Designing a minibinder against a Burkholderiales cupin

This site on a cupin from Burkholderiales asks a binder to cover greasy surface while satisfying the polar groups around it. Methionines, a leucine and a tryptophan lie among lysines, an arginine and exposed backbone, spread mostly over strands and loops. Covering the nonpolar atoms can be favorable, but covering a charge or a hydrogen-bonding group without offering it a partner carries a cost.

Target sequence: MSHFSFARSASLVALAMIPMASWAIHGAEGVEWGAPPPVLAKGAKFAVLLGDPNQPGPYVVRLSVPAGYRVLPHWHSQAENVTVISGTVMIGMGDKWDSKALKVQKAGSFGSIPAKTNHFAMFKVPTVIQIHGEGPFDLNYVDPADDPQKAYK

Starting binder, a 94-residue minibinder: SEFEEKADELYDLAEALLAGDDLDDDDADELLAALQEFVRAYDEEFDDDDFDDDDINHVIVDMYDILYDMQEDNIEGLRRFYFLFLRFLRLVFQ

Computed backbone of the complex, before any changes:
Amino acid sequence: MSHFSFARSASLVALAMIPMASWAIHGAEGVEWGAPPPVLAKGAKFAVLLGDPNQPGPYVVRLSVPAGYRVLPHWHSQAENVTVISGTVMIGMGDKWDSKALKVQKAGSFGSIPAKTNHFAMFKVPTVIQIHGEGPFDLNYVDPADDPQKAYK
Amino acid sequence: SEFEEKADELYDLAEALLAGDDLDDDDADELLAALQEFVRAYDEEFDDDDFDDDDINHVIVDMYDILYDMQEDNIEGLRRFYFLFLRFLRLVFQ
């Protein structure tokens, strides 16, 4: 007499490793603030949300600055796409600091500064901006003496 | 209002420093902190669209620039700062 009973005793309950989602989701409290690029004056904080701003490829970063912080006339090799997350930035175009050329951009504002375009900024109140674009994200002062790295006597 | 309180604090500080003989790095830092609080209180109380923002924003920028460009014992920079602060108050209260 042959038995054709198939007992369901398979222990194939393997612990399935679900591939980790590659999405990088950052809540406001999840932003990891660190030191800014050394080309920026002291007082800023910098966070990388996506990519590597020092390399070619898409990036997203944030900059947090105190009230009155300024970035003297400079340009970037790539276009800079700026979103004001909180606070107020005043942005001017040109190769020389001119307070009368500054235009106010409140939270929610977006602007794109073309590659190799001289501009400058002051932040009226404590401000967070988000910058995104195609790397590398560099910063080149119109006057090399404005670079804090070059402030040696 | 909080704006009027911060205006009084900045006024009193600037006058006290003008009456003194010396300015040091702590004085410049204290003045910068008072300016930051004054500008914050202004920004919270007034909508930028309610005034001629270009004039007030230019004064704000010039006040910060004086403090950043002020050398350690710079009484002339302090006088220019005080003059701009009084101009700020005239623009808001007139």
């Amino acid at each position: 007499m042959s038995h054709f009973s198939f007992a369901r005793s398979a222990s194939l309950v393997a612990l399935a490793m679900i591939p980790m989602a590659s999405w990088a989701i950052h809540g406001a409290e999840g932003v990891e603030w660190g030191a800014p690029p050394p080309v920026l004056a002291k007082g800023a904080k910098f966070a990388v949300l996506l990519g590597d701003p020092n390399q070619p490829g898409p990036y997203v970063v944030r900059l947090s600055v105190p009230a009155g912080y300024r970035v003297l006339p400079h340009w970037h090799s790539q276009a800079e796409n700026v979103t004001v997350i909180s606070g107020t930035v005043m942005i001017g175009m040109g190769d020389k600091w001119d307070s009368k050329a500054l235009k106010v951009q409140k939270a929610g504002s977006f602007g794109s500064i073309p590659a190799k375009t001289n501009h400058f900024a002051m932040f009226k109140v404590p401000t967070v901006i988000q910058i995104h674009g195609e790397g590398p994200f560099d910063l080149n002062y119109v006057d090399p003496a404005d670079d804090p790295q070059k402030a040696y006597k | 209002s909080e704006f009027e309180e911060k205006a009084d604090e900045l006024y009193d500080l600037a006058e006290a420093l003008l009456a003194g003989d010396d300015l040091d790095d702590d004085d410049a830092d204290e003045l910068l902190a008072a300016l930051q609080e004054f500008v914050r209180a202004y920004d919270e109380e007034f909508d930028d669209d309610d005034f001629d923002d270009d004039d007030i924003n230019h004064v704000i920028v010039d006040m910060y620039d004086i403090l950043y460009d002020m050398q350690e014992d710079n009484i002339e920079g302090l006088r220019r700062f005080y003059f701009l602060f009084l101009r700020f108050l005239r623009l808001v209260f007139q």

All structures and binding effects described here are predicted by computation, and none has been measured.

At the start, the binder's third helix sets Val61 and Tyr64 against the target's nonpolar surface around Met122, while its Asp65 and Asp69 pair with the target's Arg70. The second helix meets the target's Ala67 and Lys124, and the acidic loop between these helices reaches the target's Lys106. Each round makes its swaps in the current lead, initially the starting binder, and is compared with it.

The first round changes aspartate 62 to phenylalanine, which is predicted to impair binding severely. The aspartate, on the third helix, hydrogen-bonds to the target's Ser99, whereas the ring only rests against that serine. Covering a hydroxyl while removing its partner is probably a poor trade. Asp62 stays.

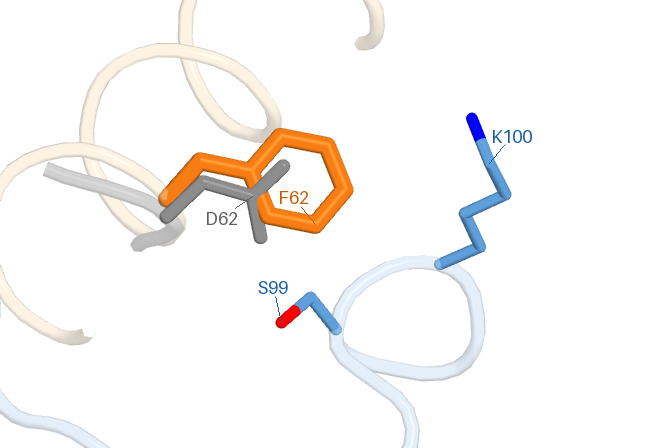
Aspartate 62 to phenylalanine beside the target's Ser99 and Lys100, with the old side chain in gray, the new one in orange and target residues in blue. Each close-up shows one of several predicted models, with close polar atoms joined by dashes; the text goes by what most predictions agree on, which may be fewer bonds.

Round two takes aspartate 49 to glutamate and leaves predicted binding about the same. This loop aspartate only grazes the target's Lys106, and the longer glutamate finds no lasting contact. There seems to be little at stake here, and the swap is not kept.

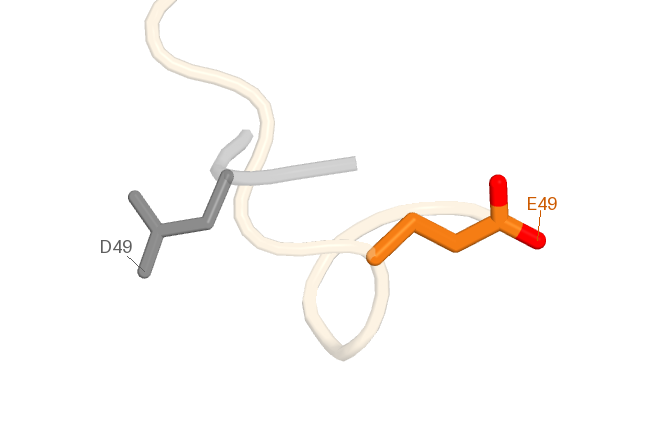
Aspartate 49 to glutamate, with the old binder laid onto the new pose and no target residue near enough to draw.

In round three, aspartate 48 to arginine and aspartate 49 to asparagine together have no appreciable predicted effect. Asp48 lies against the target's Lys106, but the arginine merely brushes it, and Asn49 makes no steady contact. That the loop can lose acids and gain a positive charge near a lysine suggests a loose association. The current lead stands.

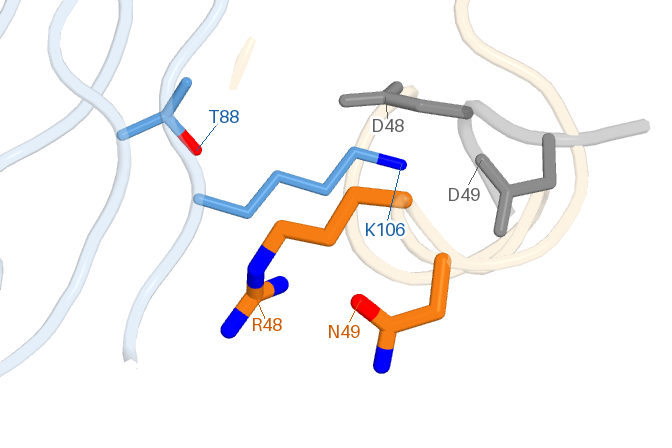
Aspartate 48 to arginine and aspartate 49 to asparagine near the target's Thr88 and Lys106, with the old binder laid onto the new pose.

Round four combines phenylalanine 51 to aspartate with aspartate 65 to asparagine, and the predicted effect is positive. In the loop, a ring with no steady target contact becomes an acid that just reaches the target's Lys106. On the third helix, Asn65 hydrogen-bonds to the target's Arg70 in place of a salt bridge and still lies against Trp97, though without the former hydrogen bond to it. The binder's Val61 now touches Trp97 too. A neutral amide may be easier to bury beside that ring, but neither swap is tested alone, so the gain belongs to the pair. Both enter the current lead.

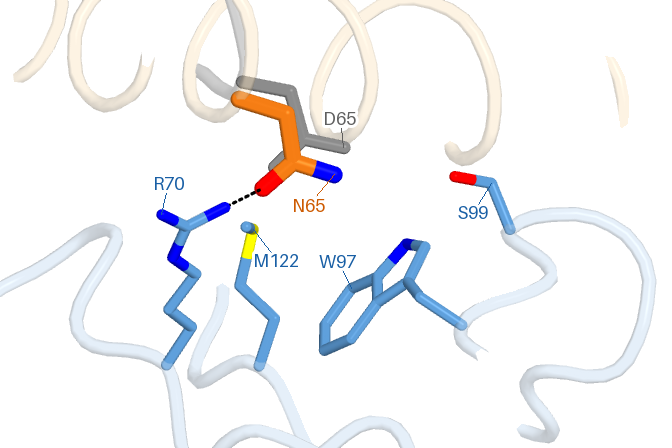
Aspartate 65 to asparagine among the target's Arg70, Trp97, Ser99 and Met122.

Valine 39 to glutamine, in round five, has a strongly negative predicted effect. The valine sits on the second helix against the target's Lys124. Glutamine keeps that contact and adds a hydrogen bond to the lysine's backbone, so the contacts do not explain the loss. Perhaps a compact nonpolar group fits here better than a long polar one. Val39 is retained.

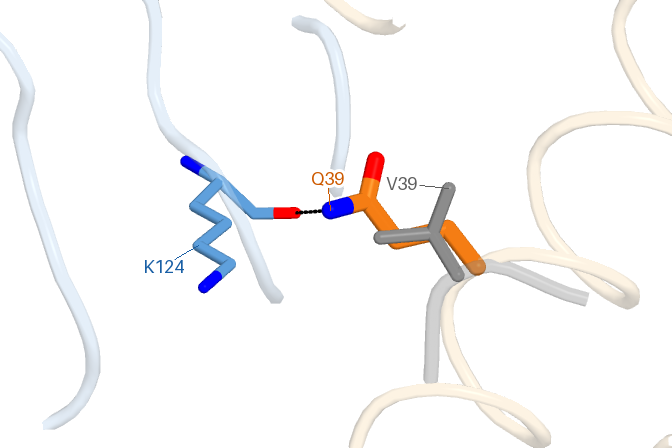
Valine 39 to glutamine next to the target's Lys124.

Round six pairs valine 39 to glutamine with aspartate 69 to tryptophan, and predicted binding is far poorer. The model cannot place this binder with confidence, so its contacts are unknown. Tryptophan cannot reproduce the salt bridge from Asp69 to the target's Arg70, but the glutamine is already costly by itself, leaving the tryptophan's share unclear. Both swaps are dropped.

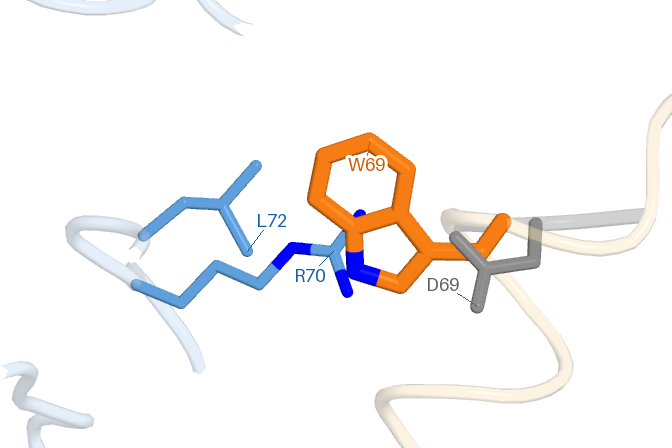
Aspartate 69 to tryptophan near the target's Arg70 and Leu72, with the variant laid onto the earlier design's pose.

For round seven the swap is valine 61 to glutamine, predicted to impair binding greatly. The valine, in the middle of the interface, nestles among the target's Met90, Trp97, Ser99, Leu102 and Met122. With glutamine, no reliable pose emerges. A longer, polar side chain is likely ill suited to this largely greasy hollow, and the valine stays.

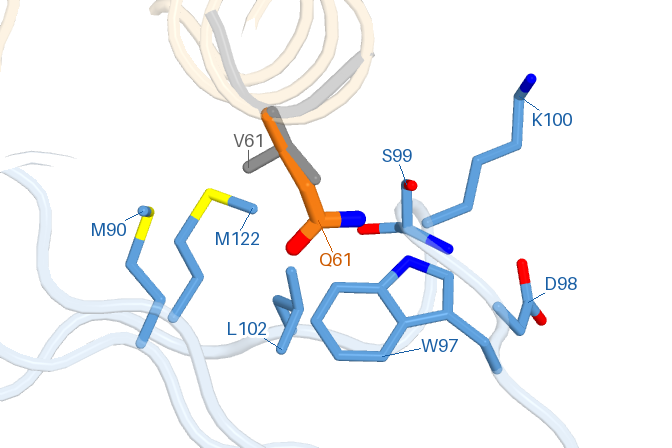
Valine 61 to glutamine, laid onto the earlier design's pose among the target's Met90, Trp97, Ser99, Leu102 and Met122.

Round eight tries aspartate 49 to serine, with essentially no change in predicted binding. Like the aspartate, the serine only skims the target's Lys106. That lysine gains a hydrogen bond from the backbone of the binder's Asp48 and a salt bridge with its Asp52, yet these bring no evident benefit, perhaps because water competes well for such contacts. The swap is set aside.

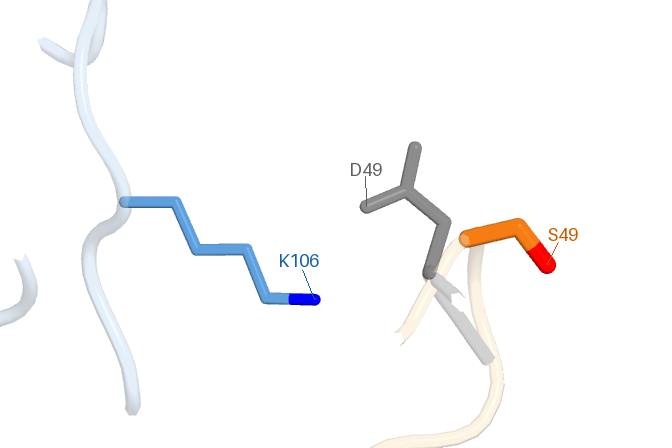
Aspartate 49 to serine near the target's Lys106.

In round nine, tyrosine 64 to phenylalanine is predicted to improve binding. Both rings, projecting from the third helix, lie on the target's Ala67, Gly68 and Met122. The tyrosine's hydroxyl makes no hydrogen bond to the target, so removing it plausibly spares the cost of taking it out of water while preserving the aromatic fit. The binder's Asp51 also settles against the target's Lys106 and forms a salt bridge. Phe64 joins the current lead.

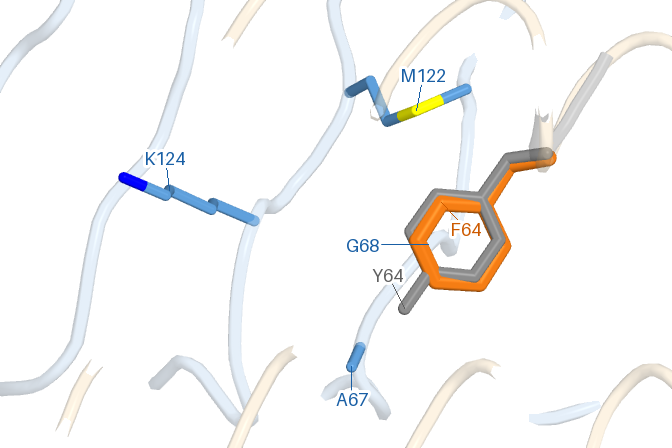
Tyrosine 64 to phenylalanine with the target's Ala67, Gly68, Met122 and Lys124.

Aspartate 51 to tyrosine follows in round ten, and the predicted effect is neutral. The loop aspartate forms salt bridges with the target's Lys106 and Lys124, while the tyrosine has no stable contact with the target. Those bridges therefore appear dispensable, however attractive they look in a model. The current lead keeps Asp51.

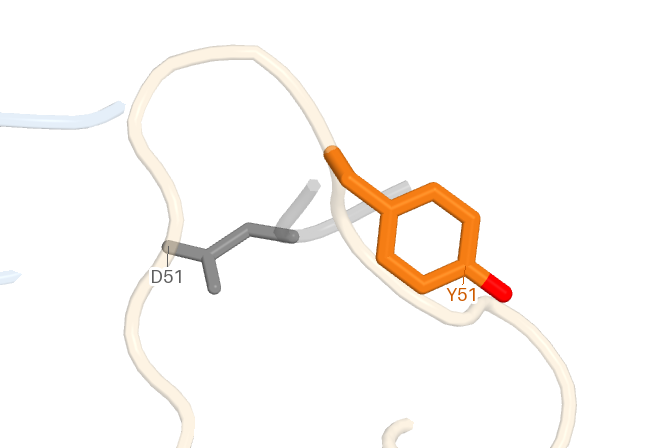
Aspartate 51 to tyrosine, with the old binder laid onto the new pose and no target residue within drawing range.

Round eleven makes two swaps, asparagine 57 to leucine and aspartate 62 to lysine, with a large negative effect on predicted binding. In the current lead, Asn57 touches the target's Met90 and hydrogen-bonds to Lys124, while Asp62 bonds to Ser99. The variant has no trustworthy pose. Leucine cannot hydrogen-bond through its side chain, and lysine brings positive charge near the target's Lys100, so either could be responsible. Neither is kept.

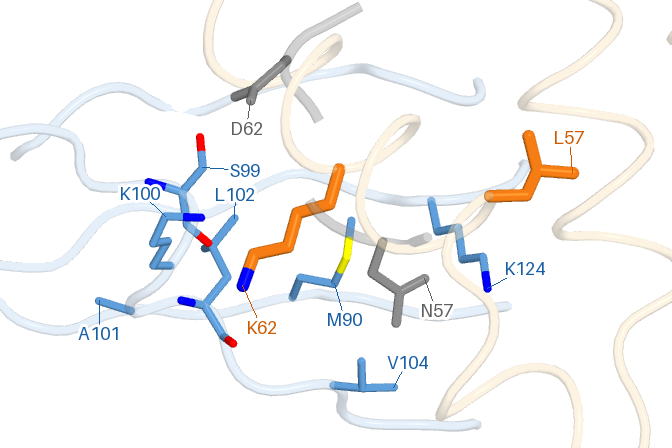
Asparagine 57 to leucine and aspartate 62 to lysine, laid onto the earlier design's pose near the target's Met90, Ser99, Lys100 and Lys124.

Round twelve, valine 39 to glutamate, is predicted to impair binding heavily. The glutamate touches the target's Val125 as well as Lys124 but forms no salt bridge, and the binder's Asp43 loses its own bridge to that lysine. Taken with the glutamine result, this suggests that a long polar side chain fits badly here, even with a charge complementary to the target's. Val39 remains.

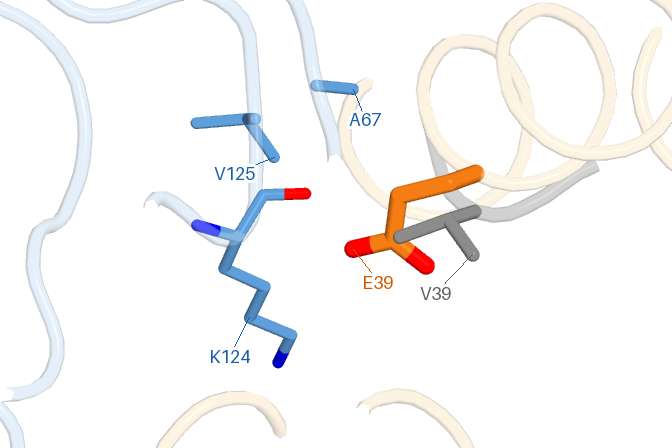
Valine 39 to glutamate beside the target's Ala67, Lys124 and Val125.

With asparagine 57 to valine in round thirteen, the predicted effect is sharply negative. The valine touches the target's Met90 and Met122, but the hydrogen bond to Lys124 is gone and the binder adopts a different pose. The asparagine may help fix the third helix in position, which nonpolar contact alone seems unable to do. The swap is discarded.

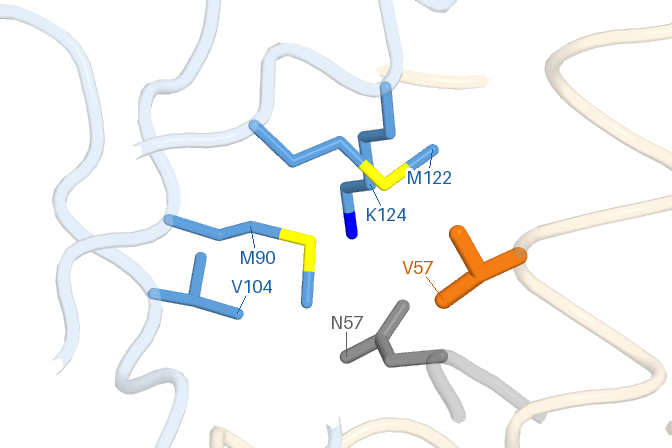
Asparagine 57 to valine among the target's Met90, Val104, Met122 and Lys124.

Round fourteen changes valine 61 to leucine and is predicted to impair binding. Leucine still reaches the target's Met90, Leu102 and Met122 but loses Trp97 and Ser99. The second helix also rearranges its contacts, gaining some with the target's Ala67, Val125 and Pro126 while giving up the salt bridge from Asp43 to the target's Lys124. The hollow seems to select for size and shape as well as greasiness, so Val61 is kept.

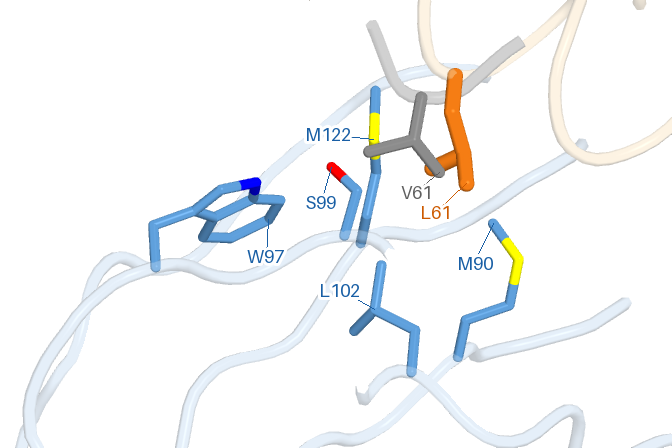
Valine 61 to leucine with the target's Met90, Trp97, Ser99, Leu102 and Met122.

The predicted effect of round fifteen, aspartate 69 to alanine, is negative. The aspartate on the third helix forms a salt bridge with the target's Arg70, and alanine makes no steady contact. Unlike the loop's bridges, this one appears to matter, possibly because the helix holds the acid in place. Asp69 stays.

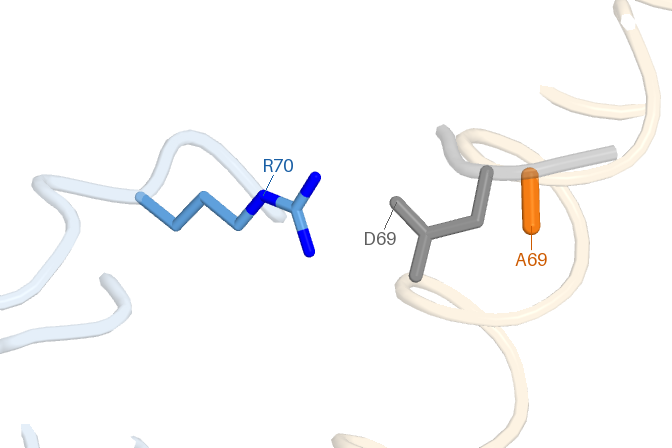
Aspartate 69 to alanine opposite the target's Arg70.

Round sixteen joins asparagine 57 to leucine with phenylalanine 64 to methionine, and the pair is predicted to impair binding markedly. Leu57 touches the target's Met90 and Val104 but lacks the hydrogen bond to Lys124. Met64 covers the same residues as the ring, although the binder's Tyr68 loses its hydrogen bond to the backbone of the target's Gly68. The result fits the earlier losses on replacing Asn57, but the two effects cannot be separated. The current lead is unchanged.

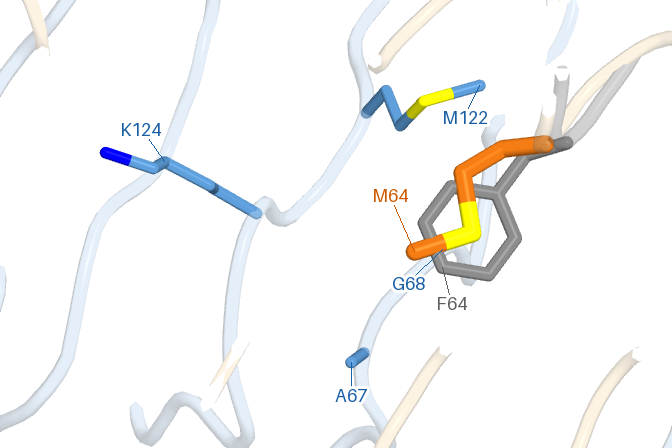
Phenylalanine 64 to methionine against the target's Ala67, Gly68, Met122 and Lys124.

In round seventeen, glutamine 36 to leucine makes predicted binding much weaker. The glutamine, on the second helix, both touches the target's Ala67 and hydrogen-bonds to its backbone. Leucine keeps only the touch, and the binder's Phe64 loses contact with that alanine. New contacts between the binder's His58 and the target's Ser99 do not compensate. The backbone bond probably anchors this side of the interface, and Gln36 is retained.

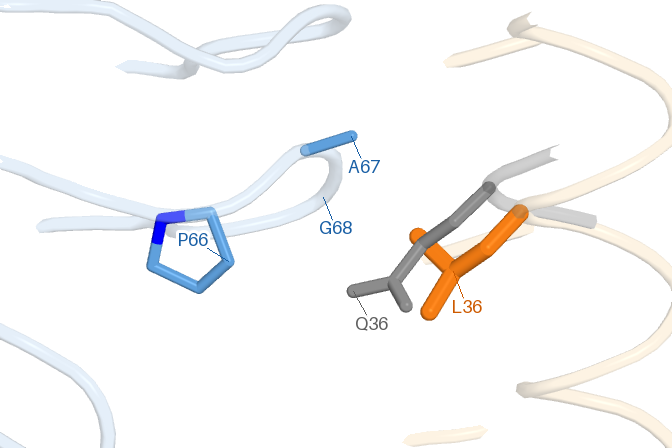
Glutamine 36 to leucine by the target's Pro66, Ala67 and Gly68.

Round eighteen swaps arginine 40 to isoleucine, which is predicted to improve binding. The arginine, also on the second helix, has no consistent target contact, whereas isoleucine rests on the target's Ala67 and Pro126. It likely helps by covering nonpolar surface without displacing a hydrogen bond, and perhaps by removing positive charge near a basic site. The binder's Asp51 ceases to pack against the target's Lys106. Ile40 is carried forward.

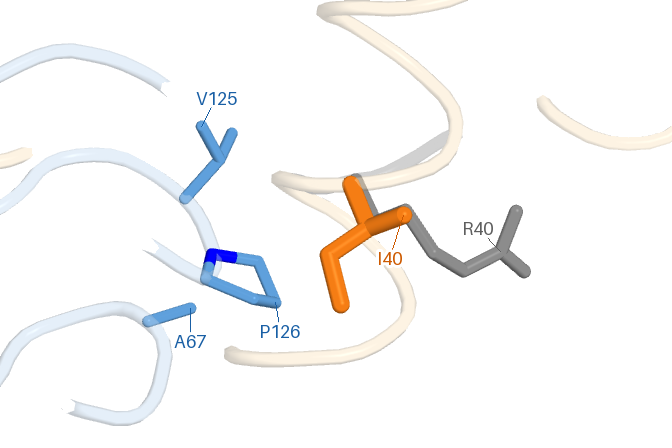
Arginine 40 to isoleucine with the target's Ala67, Val125 and Pro126.

This last variant is the best design overall, with a confidently modelled interface and predicted binding far better than the start. It carries arginine 40 to isoleucine, phenylalanine 51 to aspartate, tyrosine 64 to phenylalanine and aspartate 65 to asparagine.

Final binder: SEFEEKADELYDLAEALLAGDDLDDDDADELLAALQEFVIAYDEEFDDDDDDDDDINHVIVDMFNILYDMQEDNIEGLRRFYFLFLRFLRLVFQ

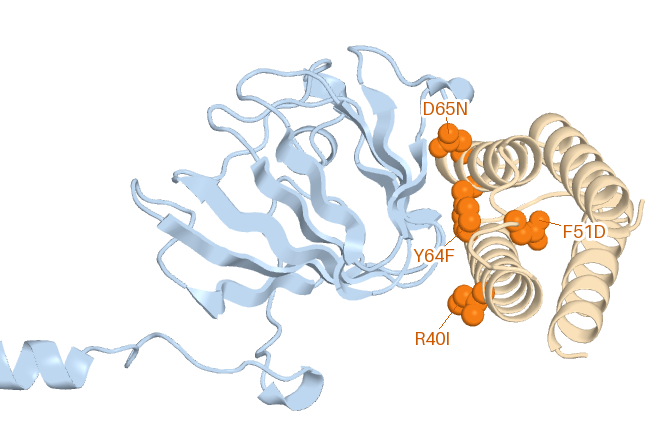
The whole final complex, with the target in pale blue, the binder in pale orange and the side chains that differ from the start as orange spheres.

For this target, the predictions favor closely fitted nonpolar side chains at the core. Binder position 61 wants valine in the hollow formed by the target's Met90, Trp97, Leu102 and Met122. Position 64 prefers phenylalanine to tyrosine over the target's Ala67 and Gly68, position 39 suits a compact valine against Lys124, and position 40 benefits from isoleucine on Ala67 and Pro126.

Around that core, they favor polar partners held on helices: Gln36 for the backbone of the target's Ala67, Asn57 for its Lys124, Asp62 for its Ser99 and Asp69 for its Arg70. The binder's Asn65 is supported only as part of a pair with Asp51, and its Asp43 and Tyr68 make polar contacts that are never tested directly. Loop positions 48, 49 and 51 look tolerant, and extra contacts with the target's Lys106 promise little. The predictions argue against trading those helical polar partners for nonpolar groups, putting long polar side chains at 39 or 61, and enlarging Val61 even to leucine.